User: The target is a bacterial cupin type-2 domain-containing protein.

Target sequence: MALPHARSGQLIDIRPLGERITAAVSNALFKTPQLELMRLVLPSGKGMPEHAVPGPLTIQCLEGAIELRAHQTTQILHAGELVYLAGGEPHALHALEDSSILLTLLLLPH

Starting minibinder: QKKKKYKVKMTLYNEDDEKVGEIIAKQDENGEFKIIKVKKVKEKIDAVAAIFMIYDEDTGGDVGYLPLQIEIKNKTAEEIFNEYKEEIINYLQ

Predicted starting complex, target first:
Amino acid sequence: MALPHARSGQLIDIRPLGERITAAVSNALFKTPQLELMRLVLPSGKGMPEHAVPGPLTIQCLEGAIELRAHQTTQILHAGELVYLAGGEPHALHALEDSSILLTLLLLPH
Amino acid sequence: QKKKKYKVKMTLYNEDDEKVGEIIAKQDENGEFKIIKVKKVKEKIDAVAAIFMIYDEDTGGDVGYLPLQIEIKNKTAEEIFNEYKEEIINYLQ
């Protein structure tokens, strides 16, 4: 699914989707050669399996509650909480309730 | 330079979060992704997640990251990749 990416200087609304979350899908909000910002929508009980991305990233809970498994530990993120992960670090996500997450990724040139 | 060529790695996971397949594909000169490597635990697989990592073929640099929740039952890794090729192309635009 492709939605229009925000241009430089455009406002991006990252407020909770609320009731609209049940009809929402994940989407990239913008992508440049250096940086990607994405809203990930995870229904209750769904998640992302353990994987790693090459560049550093932040995982921020926008609404709901997310289990983050990383460094052999599990943390629960609630709205307003964020975790930084260095590049190459394995992590997995599991939604404890309908959740949306803001992902910010650095895209490495090599 | 007007033609950037990308390499994509699709990794497939089942409902138990186990990796069940992997596809590596490269763009040809027409921009079509052609599969160059397939790795899978069995011919037909069920998958609930696909993670696409996209790289610049010339530099090896990161171009994108596209994690998808999917609902696939009883398809080959190749069939799954071909089902999502258009989405990858649109994501890169």

Reply: All structures and binding effects discussed here are computed, not measured.

User: Hypothetically, would Thr59Val make this binder worse or better at binding?

Reply: Worse, by prediction. In this binder loop, threonine skims target Pro109 and His110, while valine settles against Pro109. Hydrogen bonds to His110 and a salt bridge to target Lys46 appear elsewhere, but binder Asp62 loses contacts with target Leu107 and Leu108, which may outweigh those gains.

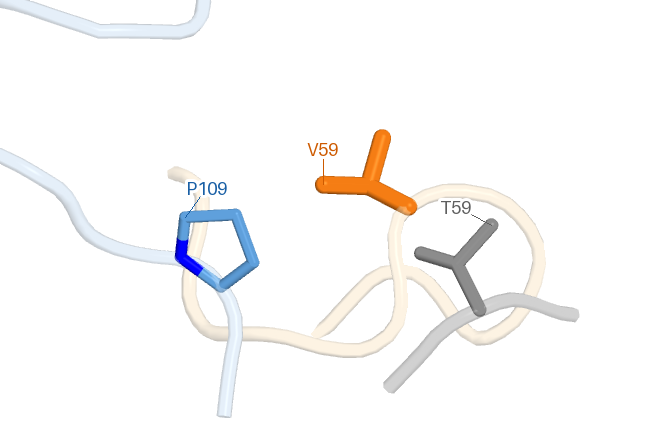
Thr59Val near target Pro109, with the old binder overlaid on the new pose, the old side chain gray, the new orange and target residues blue. Here and below, any dashes link polar atoms that lie close in one sampled model; the text follows the consensus of the predictions, so the two can differ.

User: Does Pro67Leu reduce the predicted affinity?

Reply: Yes, modelled affinity decreases. Both residues, in the binder's fifth strand, rest against target Met38 and Met48, so the contacts don't explain the loss.

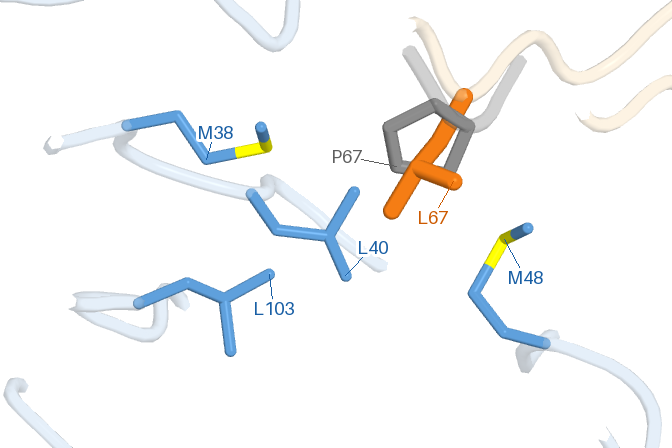
Pro67Leu with target Met38, Leu40, Met48 and Leu103.

User: Would Asn90Tyr be expected to mature affinity?

Reply: No, predicted affinity stays about flat. Asparagine in the binder's helix only grazes target Ala2. Tyrosine lies against it and hydrogen-bonds to its backbone, but contact so near a chain end may be worth little.

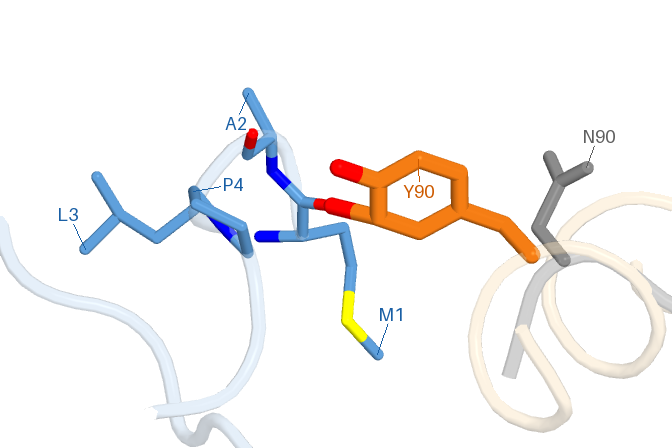
Asn90Tyr with target Met1 through Pro4.

User: Would Tyr13His + Thr59Asp make modelled binding worse or better?

Reply: Worse, in the prediction. Histidine in the first strand keeps tyrosine's contact with target Pro49, while aspartate in the loop loses a faint contact with target Pro109 and still skims His110. Neither change can be blamed alone.

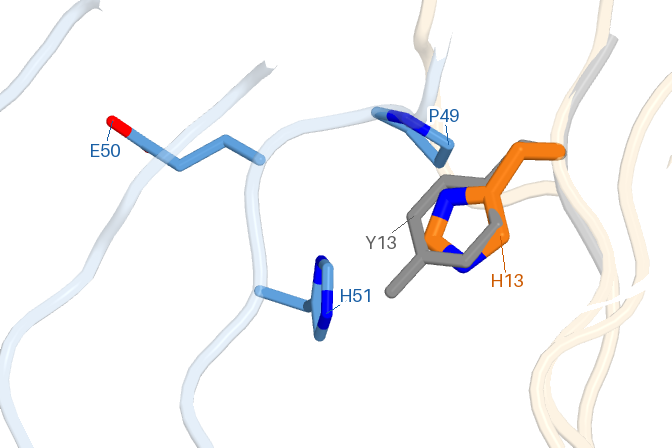
Tyr13His with target Pro49, Glu50 and His51.

User: Does Val63Ala lower the computed affinity?

Reply: No, affinity is predicted to increase, and this variant becomes the current lead. Both residues hydrogen-bond to target Lys31 through the fifth strand's backbone. A smaller side chain may fit more easily, though the contacts show no cause.

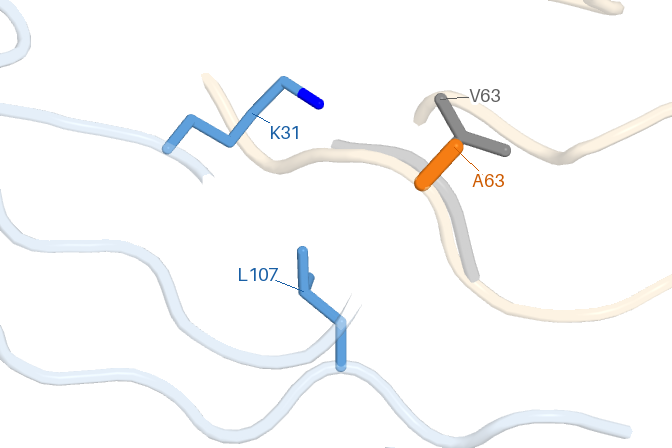
Val63Ala with target Lys31 and Leu107.

User: On that lead, would Tyr13Phe be predicted to mature affinity?

Reply: No, computed affinity stays about level, so tyrosine remains. Either ring sits against target Pro49, suggesting that the hydroxyl is dispensable.

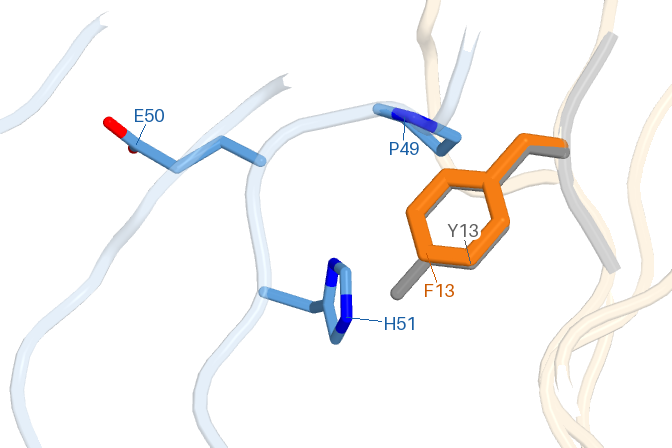
Tyr13Phe with target Pro49, Glu50 and His51.

User: Hypothetically, is binding worse or better with Asp17Ile?

Reply: It is predicted to be far worse. Both loop residues touch target Pro49, leaving the drop unexplained by contacts. Aspartate often stabilizes turns, so isoleucine may disturb the binder's own shape.

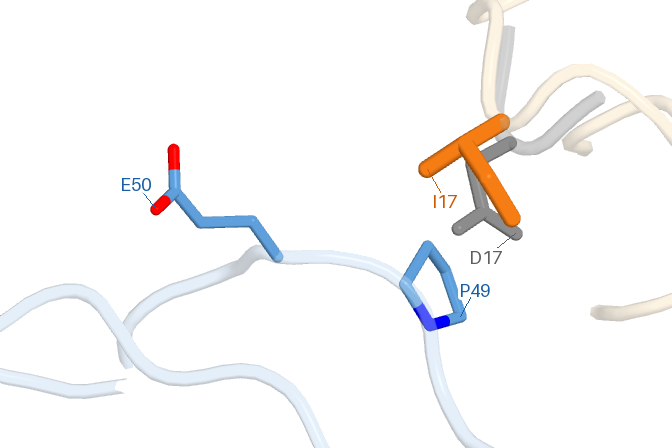
Asp17Ile with target Pro49 and Glu50.

User: Does Gly64Glu + Leu68Phe reduce the expected affinity?

Reply: Yes, predicted affinity falls sharply. In the current lead's fifth strand, Gly64 lightly brushes target Lys31, Glu36 and Leu107, and Leu68 brushes target Met48. The variant cannot be placed reliably, so its contacts are unknown. Crowding or repulsion from Glu36 is plausible, but neither change is isolated.

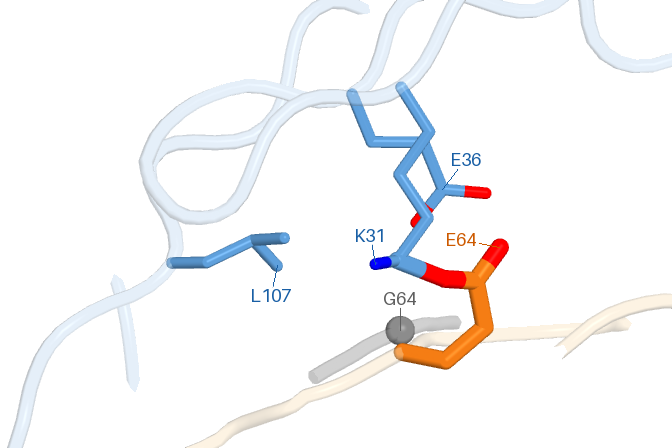
Gly64Glu with target Lys31, Glu36 and Leu107.

User: Would Tyr65Val + Gln69Ser count as affinity-maturing in the predictions?

Reply: No, it erodes modelled affinity. Both changes shorten fifth-strand side chains. Valine keeps the backbone hydrogen bond to target Glu36 and contact with Val53 and Leu105, but loses tyrosine's packing and hydrogen bond with target His51. Serine gives up glutamine's bond to the target Gly47 backbone and hardly reaches Leu42 and Met48. Either loss could matter.

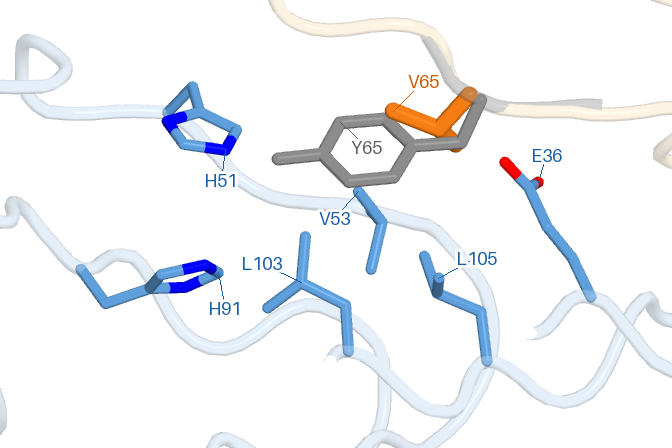
Tyr65Val with target residues including Glu36, His51, Val53 and Leu105.

User: Would Asp17Leu + Asp62Met leave predicted binding worse or better?

Reply: Far worse, as modelled. Leucine in the loop still meets target Pro49. Methionine in the fifth strand keeps target Pro54 and Leu107 and adds Val53, but loses aspartate's packing and hydrogen bonds with Leu108. That may hurt, although replacing binder Asp17 is costly even alone in Asp17Ile.

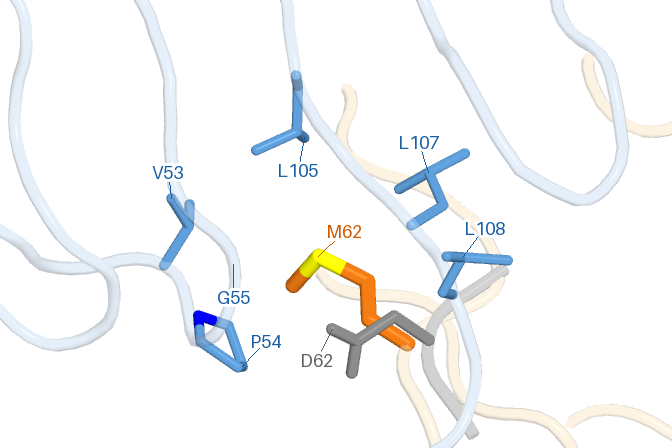
Asp62Met with target residues including Val53, Pro54, Leu107 and Leu108.

User: Does Gly61Glu + Tyr65Thr weaken the modelled affinity?

Reply: Yes, a decrease is predicted. Glutamate in the fifth strand leans on target Pro109 and His110, which glycine only skims. Threonine retains tyrosine's contacts with target Glu36 and Val53 but loses His51 and Leu105. Binder Asp62 also loses its hydrogen bonds to target Leu108, so the added contact apparently fails to compensate.

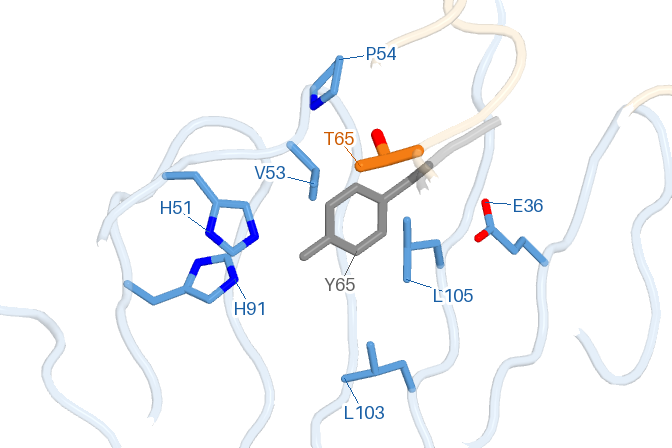
Tyr65Thr with target residues including Glu36, His51, Val53 and Leu105.

User: Is Gly61Ile + Leu92Phe expected to mature affinity?

Reply: No, it greatly erodes predicted affinity. Isoleucine firms up a faint contact with target Pro109, as does phenylalanine in the helix with target Lys31. Meanwhile, binder Asp62 trades contacts with target Leu108 for His110. Added bulk may shift the strand, though either change could be responsible.

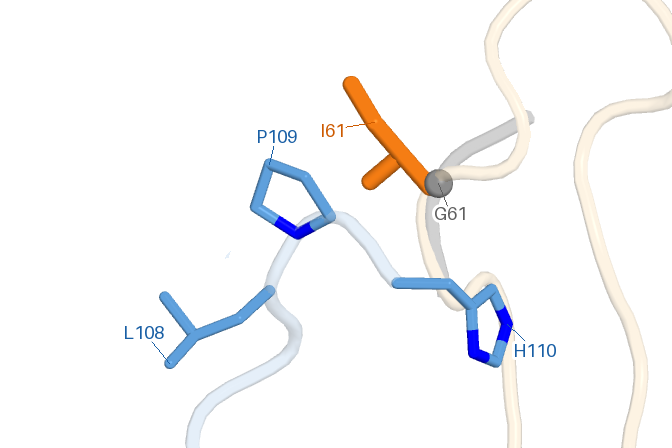
Gly61Ile with target Leu108, Pro109 and His110.

User: Hypothetically, would Asp62Tyr + Tyr91His make binding worse or better?

Reply: Better, by prediction, and both changes join Val63Ala in the current lead. Binder Tyr62 loses aspartate's side-chain hydrogen bond but keeps the backbone pairing with target Leu108, covering Gly55 as well as Pro54, Leu107 and Leu108. A ring plausibly suits this nonpolar patch. In the helix, binder His91 keeps the hydrogen bond to target Glu36 but sheds tyrosine's packing against Ala28, Lys31 and Glu36. The credit cannot be divided.

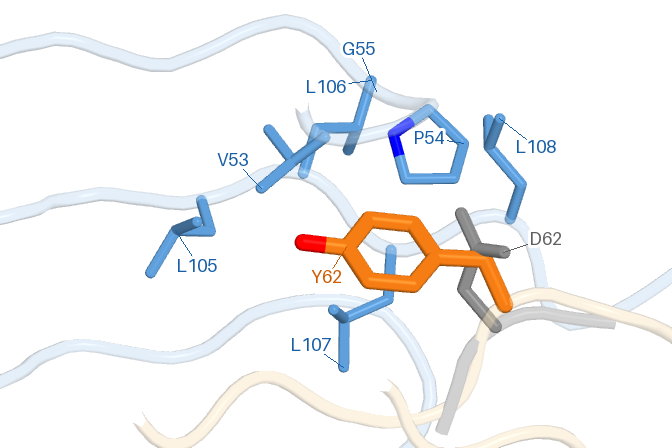
Asp62Tyr with target residues including Pro54, Gly55, Leu107 and Leu108.

User: Does Gln69Leu reduce the computed affinity?

Reply: No, predicted affinity rises, and the current lead takes on this change. Glutamine touches target Leu42 and hydrogen-bonds to the Gly47 backbone, whereas leucine nestles among Leu42, Lys46 and Met48. Hydrophobic packing seems to outweigh both the lost bond and binder Ile51's lost contact with Met48.

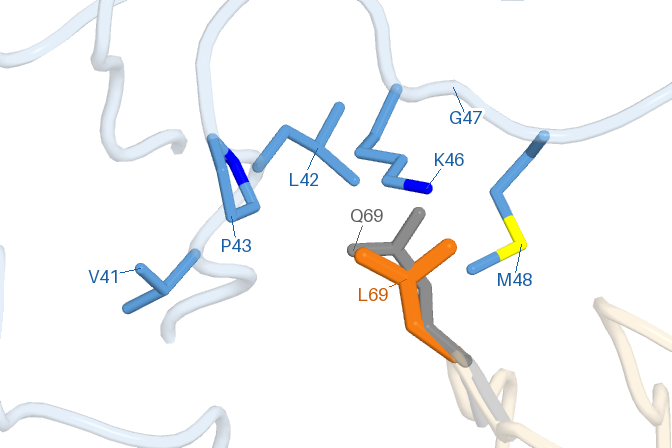
Gln69Leu with target residues including Leu42, Lys46, Gly47 and Met48.

User: Would Gly61Phe be an affinity-maturing change, as modelled?

Reply: No, it erodes computed affinity. Phenylalanine presses against target Pro109, which glycine only grazes, but binder Tyr62 loses its backbone pairing with target Leu108, and binder Thr59 its hydrogen bond to Pro109. Glycine may leave room for those bonds to form.

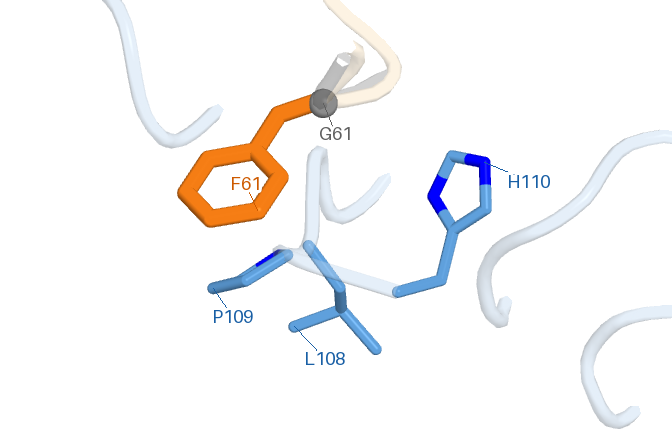
Gly61Phe with target Leu108, Pro109 and His110.

User: Would Asn90Leu make expected binding worse or better?

Reply: Neither, by prediction, so asparagine stays. Both helix residues lie against target Ala2, and a greasier side chain apparently adds little.

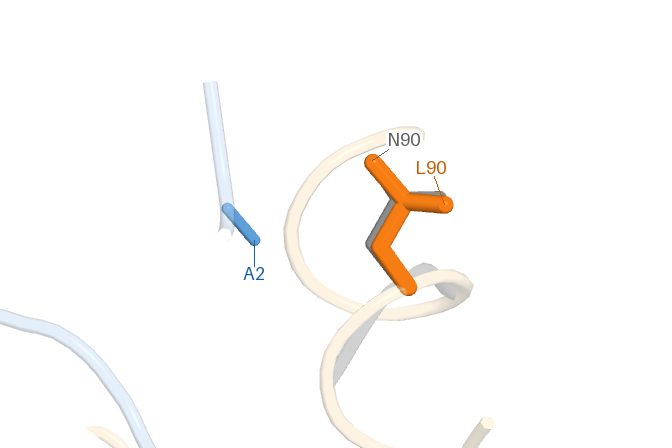
Asn90Leu with target Ala2.

User: Which design is best overall?

Reply: The current lead, carrying Asp62Tyr + Val63Ala + Gln69Leu + Tyr91His. It is predicted to bind far better than the start, with a confidently modelled interface.

Final sequence: QKKKKYKVKMTLYNEDDEKVGEIIAKQDENGEFKIIKVKKVKEKIDAVAAIFMIYDEDTGGYAGYLPLLIEIKNKTAEEIFNEYKEEIINHLQ

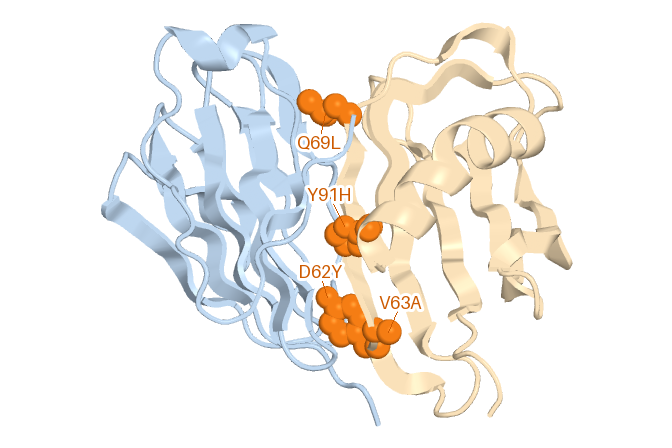
The final complex, with the target pale blue, the binder pale orange and side chains that differ from the start as orange spheres.

User: What does this target want from a binder?

Reply: The predictions favor an interface carried by the binder's fifth strand, whose backbone at positions 62, 63 and 65 hydrogen-bonds to target Leu108, Lys31 and Glu36. Along that strand they favor glycine at 61, a small alanine at 63, tyrosine at 65 to reach target His51, proline at 67 against target Met38 and Met48, and hydrophobic leucine at 69 beside target Leu42. Tyrosine at 62 is supported only together with histidine at 91. Near target Pro49, they favor tyrosine or phenylalanine at binder position 13 and aspartate at 17, while position 90 seems tolerant.

They argue against hydrophobic replacements at 17, valine in place of Thr59 and bulk at 61. From paired changes only, they also disfavor shrinking Tyr65 or combining glutamate at 64 with phenylalanine at 68. Extra contact with the target's Pro109 and His110 appears a poor trade whenever it loosens the hold on Leu108.